# Varying a nanobody against the kinase RsbW

The target was the serine/threonine-protein kinase RsbW from Eubacteriales: MLLFKKEIVGANPQMVRGLVREIMECIESWHHLEEEEDYEFRLIINELIVNGIVHGNKCFDDKVLTVIVHALDDNTISICIRDQGGGFNYREIERGIFPCDSFLLLERGRGLKIVQSICDDIKFSKNGSWISVKKSIKS

The starting binder was a nanobody: EVQLVESGGGLVQPGRSLTLSCAASGFTISGYDMGWYRQAPGKQRELVAAILRGYKIYADSVKGRFTISRDNAKNSIYLQMNSLRPEDTALYYCAATDQRNLDIQYWGQGTQVTVSS

Here is the predicted structure of the unmutated complex.
Amino acid sequence: MLLFKKEIVGANPQMVRGLVREIMECIESWHHLEEEEDYEFRLIINELIVNGIVHGNKCFDDKVLTVIVHALDDNTISICIRDQGGGFNYREIERGIFPCDSFLLLERGRGLKIVQSICDDIKFSKNGSWISVKKSIKS
Amino acid sequence: EVQLVESGGGLVQPGRSLTLSCAASGFTISGYDMGWYRQAPGKQRELVAAILRGYKIYADSVKGRFTISRDNAKNSIYLQMNSLRPEDTALYYCAATDQRNLDIQYWGQGTQVTVSS
Repeated sequence: MLLFKKEIVGANPQMVRGLVREIMECIESWHHLEEEEDYEFRLIINELIVNGIVHGNKCFDDKVLTVIVHALDDNTISICIRDQGGGFNYREIERGIFPCDSFLLLERGRGLKIVQSICDDIKFSKNGSWISVKKSIKS
Repeated sequence: EVQLVESGGGLVQPGRSLTLSCAASGFTISGYDMGWYRQAPGKQRELVAAILRGYKIYADSVKGRFTISRDNAKNSIYLQMNSLRPEDTALYYCAATDQRNLDIQYWGQGTQVTVSS
């Protein structure tokens, strides 16, 4: 069941808090979250969005970020972030443009290692433009 | 004024140990996710260790050697670094992220750790 879908043109770091709030409201409308689960979902969603904005799209105004959230069953959520970027851009790194690789833009997030540590499953496309996370609700 | 101040860095030989400290002022760390990050010359900044709500997380390269700890009474976190290697050479940063407002984040200035013969 689709809980949330949004396509955002020119997403930037200032939009992260609002987007996380919108997604969490949709999840909480579908299923009650205990305080710890609420924290864990907010953390996962925040890190995925920041990664998609900074790492994938590099905050370019014309790039599209797609967020899709599904209920896979009564207790399991899939969160998918898709961008138009090509993964890492080594030329930008050489020019001092800091990518949000496995550990993120440190001002806005803490890295996909944190997501991997608290979700049930994480999958990547080969070029890094698509990330899918599964997490079960235990309450 | 919010500050995070790292200390305990220095020059050490391979195989030795160091303890890094990060003291926070201007806020209480109990409501924050705390972490240690490092940046080596020519490399990107990376997570070393973090204390989240209910979790301790370590980079694969430091598991079993490094231990993060939190002391709320001293408003500080620590990084115990054992069995140091030359590849651990980096500028080490302390960071804090508000658990209720994840876009509120503070960083220290860093402390240099150099592991060399």

The site was largely helical. One stretch of the target presented acidic E35, E36 and E40 around Y39, followed by R42 and N46. Another ran from a loop bearing R108 and R110 into a helix carrying K113, I114, S117 and I118. The nanobody's CDR1 and CDR2 loops spanned the two stretches, while CDR3 touched both and also reached target R17. Residues are numbered sequentially along each chain, without an antibody numbering scheme.

All structures and outcomes here were computed predictions, untested by experiment. Each candidate was made from the best design so far, called the incumbent, and compared with it.

## The end of CDR3 and the CDR2 loop

The Q105Y variant's predicted grip on the target was looser than the starting design's. Binder Q105 had formed a hydrogen bond to the backbone of target R108. With tyrosine there, the nanobody could not be placed reliably, so the new contacts were unknown. A rigid ring may have suited this target loop less well than a flexible amide. Glutamine was retained.

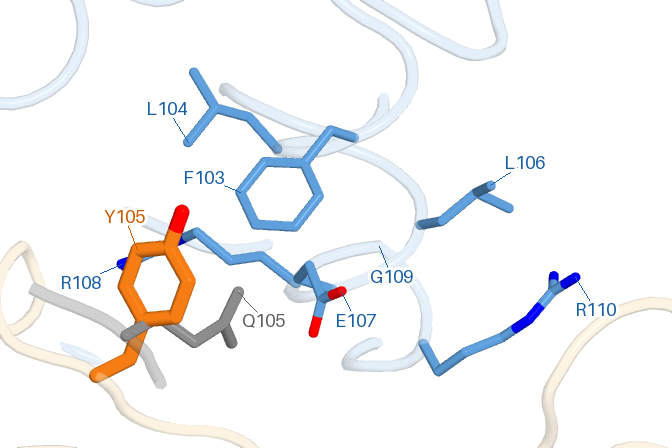
Q105Y beside target E107, R108, G109 and R110, with the old side chain in gray, the new one in orange and target residues in blue. Here and below, any dashes link polar atoms that lie close in one sampled model; the text goes by what most predictions agree on, which may be fewer bonds.

Under R53V/Q105R, the modelled interface became far weaker. Binder R53 had formed salt bridges with target E35 and E36 and lain against Y39. Valine has neither the charge nor the reach for that role, and the second mutation put a positive charge where the target presented R108 and R110. Either could have been costly, but they came together and yielded no dependable binding geometry. Both were discarded.

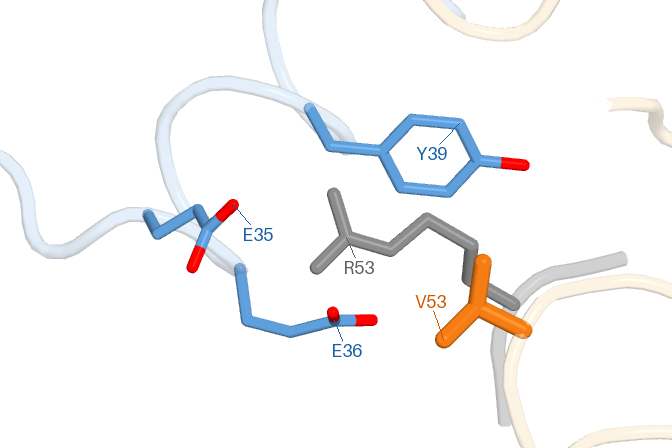
R53V near target E35, E36 and Y39, with the variant superimposed on the earlier design's pose.

The G54K variant was predicted to engage the target more strongly than the incumbent did, and replaced it. The CDR2 glycine had made no consistent contact, and lysine only grazed target E36 and E40. Opposite charges attract even without a salt bridge, so the lysine plausibly complemented this acidic patch. Elsewhere, binder R53 lost a backbone hydrogen bond with target Y39, and an unfavorable approach between binder K63 and target K113 disappeared.

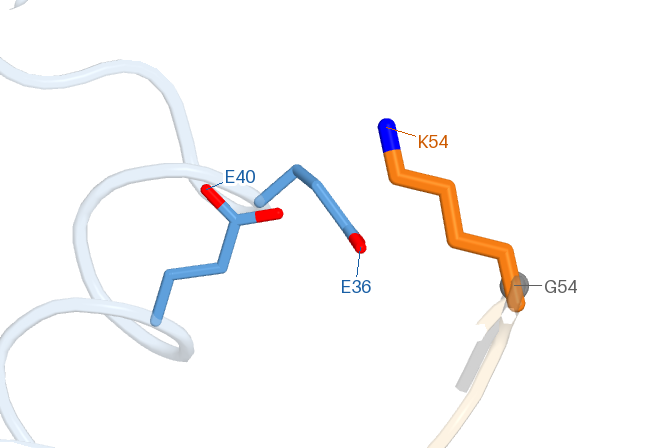
G54K with target E36 and E40.

With Y55R/N101D, the computed grip was tighter than before, and both mutations joined G54K in the incumbent. In CDR2, tyrosine's hydrogen bond to target E40 gave way to an arginine salt bridge. The arginine kept contact with target I118 and bonded to the backbone of S117, although it lay near the positive K135. In CDR3, aspartate turned a hydrogen bond with target R17 into a salt bridge. Each mutation supplied a complementary charge, but their contributions could not be separated.

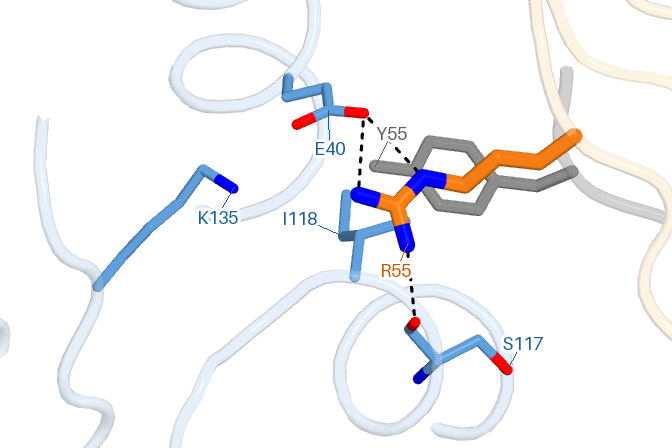
Y55R among target E40, S117, I118 and K135.

## CDR3 and CDR2 along the Y39 helix

Under L102H, the predicted interface became neither stronger nor weaker, so leucine stayed. It had rested against target R42 and N46. Histidine kept those contacts, added target Y39 and L43, and formed hydrogen bonds to R110 and the L43 backbone. However, binder Q99 lost its backbone hydrogen bond with target R42, and binder D103 traded its salt bridge with target R17 for contact with V16. The gains and losses appeared to cancel.

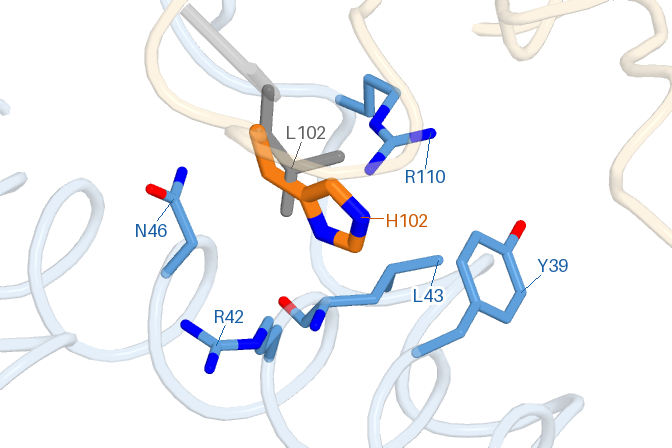
L102H with target Y39, R42, L43, N46 and R110.

In the prediction, the R100W variant engaged the target less strongly than the incumbent did, and it was set aside. Binder R100 had only brushed target R42, whereas tryptophan lay against both R42 and E35. The added contact did not explain the decline, though the loss of a positive charge near an acidic surface may have mattered.

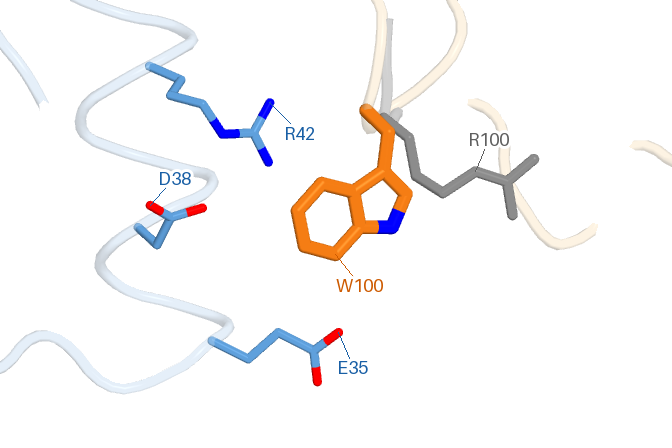
R100W near target E35, D38 and R42.

The T97K variant's modelled hold on the target was looser. Binder T97, near the beginning of CDR3, had sat against target R110. Lysine exchanged that contact for a salt bridge with target E47. The new ion pair apparently did not make up for the fit of the compact threonine, which was kept.

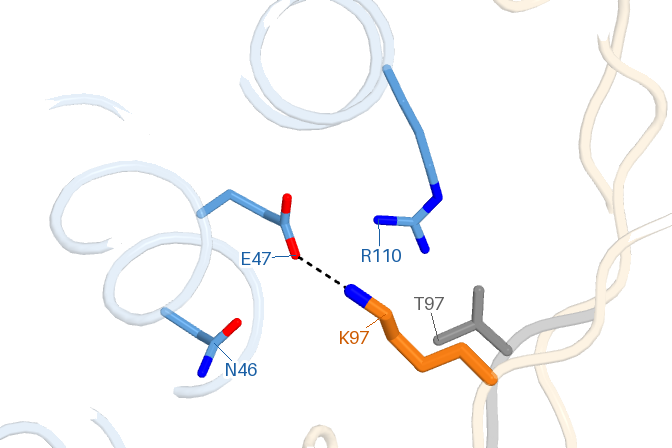
T97K with target N46, E47 and R110.

Under R55L, the computed interface weakened. Leucine could form neither arginine's salt bridge with target E40 nor its hydrogen bond to the S117 backbone, and made only glancing contact with S117 and I118. This single mutation suggested that a hydrophobic side chain was not enough at this CDR2 position, where a long one with a polar tip could reach target E40. Arginine remained.

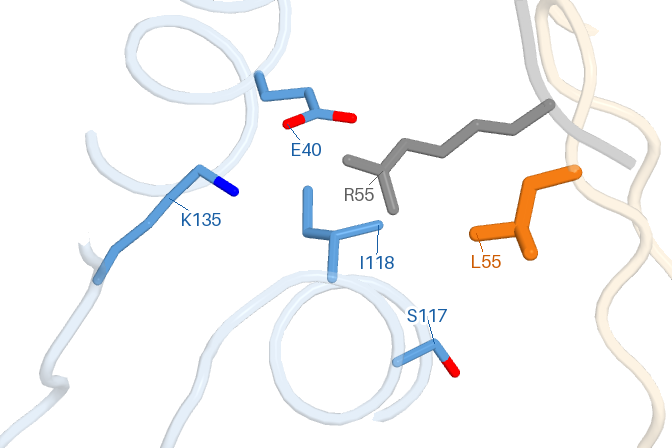
R55L among target E40, S117, I118 and K135.

## Around target R110

The T97D variant was expected to bind less strongly than the incumbent, and was dropped. Aspartate preserved the contact with target R110 and added a salt bridge, but the binder's framework residue Y37 no longer lay against that arginine. Binder D33 already paired with target R110, so a second carboxylate may have offered little while disturbing the surrounding packing.

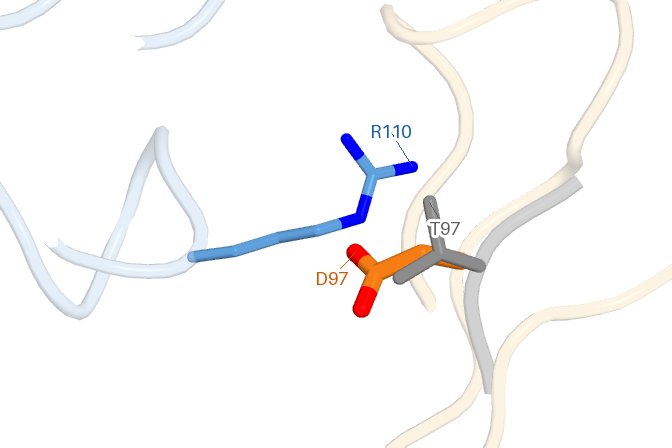
T97D beside target R110.

T97Q also loosened the predicted grip. Glutamine stayed against target R110 and added a hydrogen bond to it, so the contacts offered no clear cause. Taken together, lysine, aspartate and glutamine suggested that this position favored threonine's small, beta-branched shape over an extra polar bond. The incumbent was unchanged.

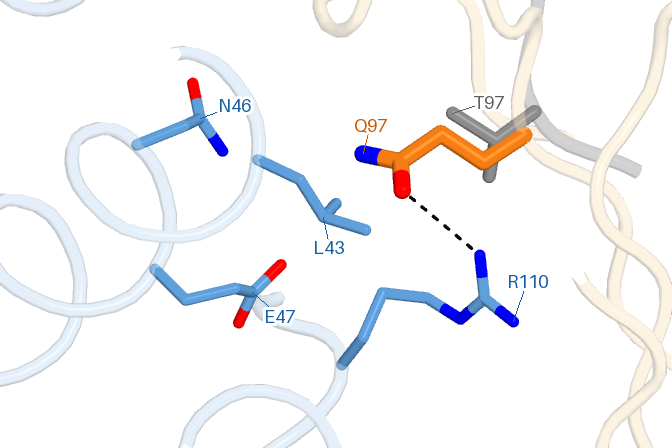
T97Q with target L43, N46, E47 and R110.

Under D33S, the modelled interface became far weaker. In CDR1, binder D33 had linked two parts of the target, touching and hydrogen-bonding to Y39 while forming a salt bridge with R110. Serine preserved only the hydrogen bond. Binder R55 also lost its bond to the backbone of target S117, and a new salt bridge between binder R45 and target E107 did not compensate. The charge pair with target R110 was probably the main loss, and aspartate stayed.

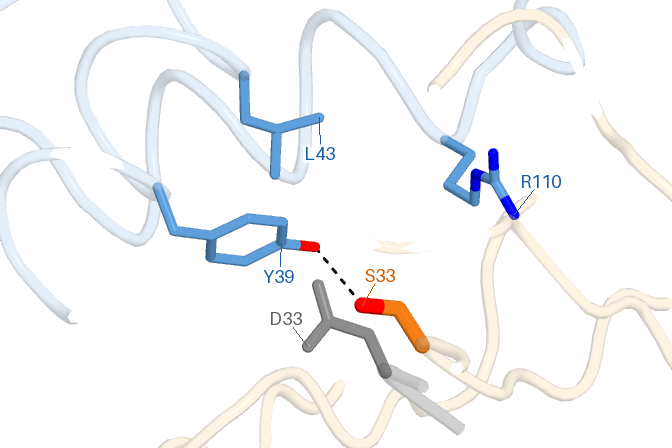
D33S with target Y39, L43 and R110.

The D33Y variant was predicted to engage the target far less strongly than the incumbent did, and was rejected. No trustworthy placement of the nanobody emerged. Like serine, tyrosine removed the negative charge facing target R110, and its ring may also have crowded the site. Large losses with both a small and a bulky neutral residue pointed to a need for the carboxylate.

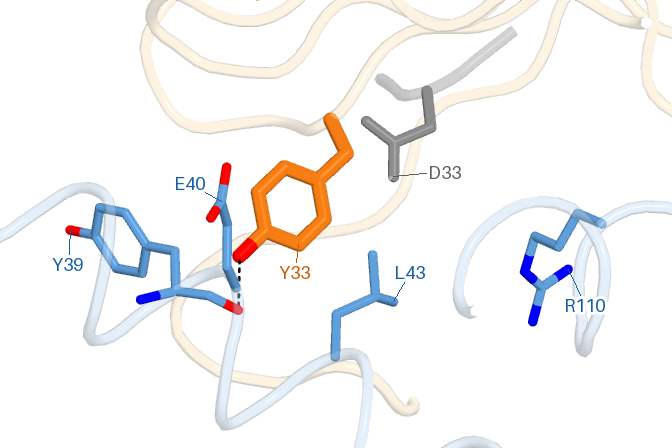
D33Y near target Y39, E40, L43 and R110.

## The span of CDR3

The R100D variant's computed grip was looser than the incumbent's. Aspartate replaced arginine's faint contact with target R42 by a backbone hydrogen bond, which did not account for the result. Both substitutions at this position had removed a positive charge, so binder R100 may have contributed through longer-range attraction or through the shape of the loop. It was retained.

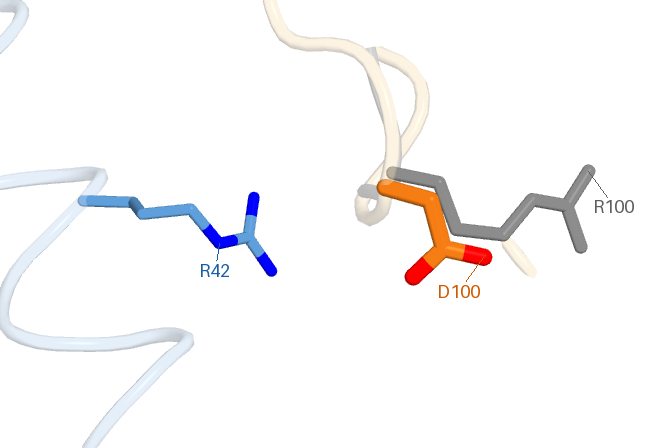
R100D beside target R42.

Under Q105E, the predicted interface became weaker. In this incumbent, binder Q105 only skimmed target E107, R108 and R110. Glutamate formed a salt bridge with target R110, but the binder's framework residue L47 lost contact with target K113. As with tyrosine earlier, replacing the neutral amide may have unsettled the nanobody's seating against this loop. Glutamine again stayed.

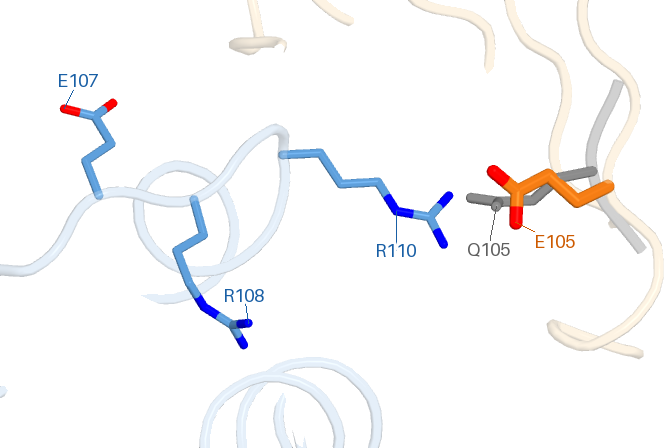
Q105E with target E107, R108 and R110.

The D103M variant, as modelled, engaged the target more strongly and became the incumbent. Aspartate had formed a salt bridge with target R17. Methionine gave that up but still lay against R17, and it reached the hydrophobic target residues V16 and V50. Binder D101 supplied a counter-charge for target R17 and now rested against it too, so position 103 was probably better spent covering nonpolar surface. In the framework, binder R45 gained a salt bridge with target E107 and a hydrogen bond to the G109 backbone.

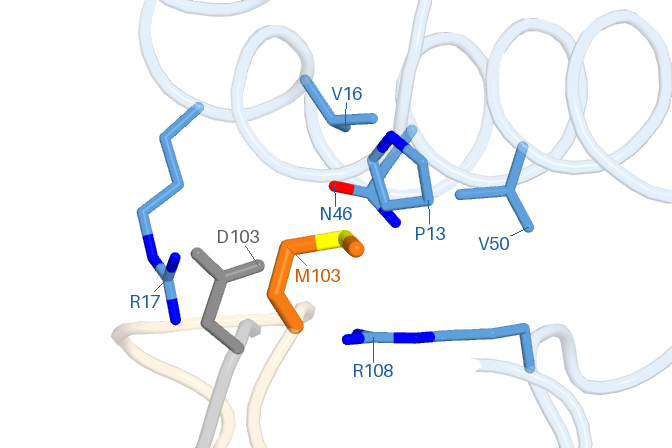
D103M among target P13, V16, R17 and V50.

When L102H was made alongside M103, the predicted grip was no tighter or looser than before. Leucine already touched target R42, L43 and N46, and histidine added Y39 and a hydrogen bond to R110. In exchange, binder Q99 and R45 lost their hydrogen bonds with target R42 and G109, respectively, and binder W107 left target E107. Histidine again seemed to redistribute contacts without net benefit, and leucine was kept.

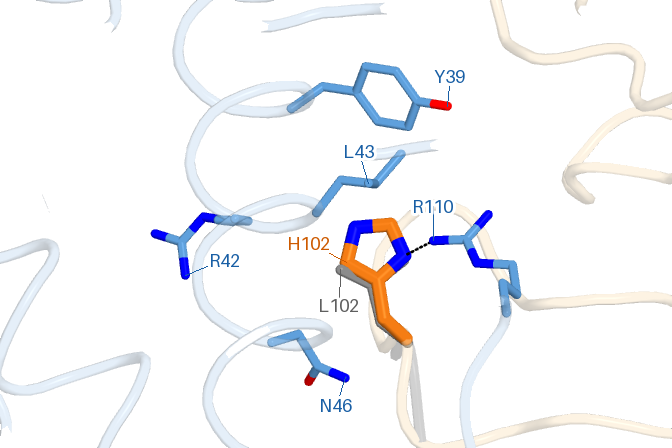
L102H surrounded by target Y39, R42, L43, N46 and R110.

## The base of CDR1

Under M34V, the computed interface was about as strong as before. Neither methionine nor valine made sustained contact with the target, consistent with a position that usually points into the nanobody core. Binder W107 lost its contact with target E107 at no evident cost, and the incumbent stood.

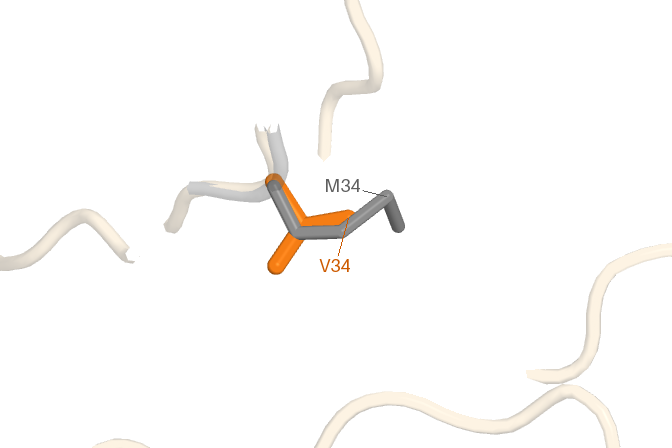
M34V, with no target residue close enough to be drawn.

## What the RsbW surface favored

The best design overall carried G54K/Y55R/N101D/D103M. Its interface was modelled with confidence, and its predicted binding was far stronger than that of the start.

Its sequence was: EVQLVESGGGLVQPGRSLTLSCAASGFTISGYDMGWYRQAPGKQRELVAAILRKRKIYADSVKGRFTISRDNAKNSIYLQMNSLRPEDTALYYCAATDQRDLMIQYWGQGTQVTVSS

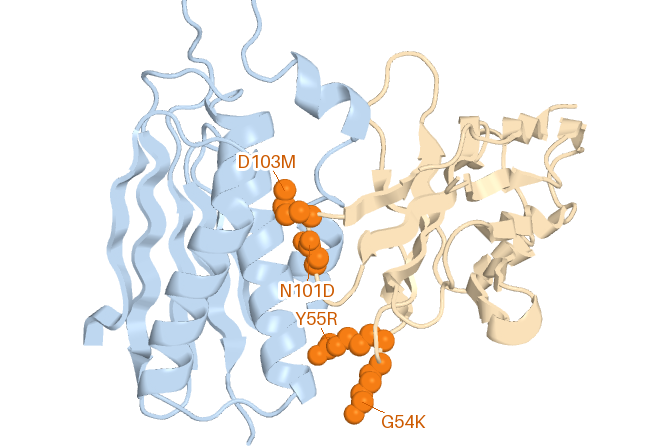
The whole final complex, with the target in pale blue, the binder in pale orange and side chains that differ from the start as orange spheres.

The predictions favored a binder that matched the site's charges patch by patch. At the center, they called for aspartate at binder position 33 against target Y39 and R110, with the binder's compact T97 and aromatic Y37 also meeting that arginine. Long, positive side chains at binder positions 53 to 55 suited target E35, E36 and E40. In CDR3, the preferred arrangement had aspartate at 101 for target R17, leucine or equally histidine at 102 against the helix, and hydrophobic methionine at 103 over target V16 and V50. Binder L47 and I57 covered target I114, while binder R45 and D60 paired with target E107 and K113, although these positions were never varied.

The predictions argued most clearly against removing the charge of binder D33. They also disfavored leucine at 55, the R53V/Q105R pair, and every replacement tried for binder T97, R100 and Q105. An added salt bridge or hydrogen bond was a poor guide on its own, since several candidates gained one and were still predicted to bind more weakly.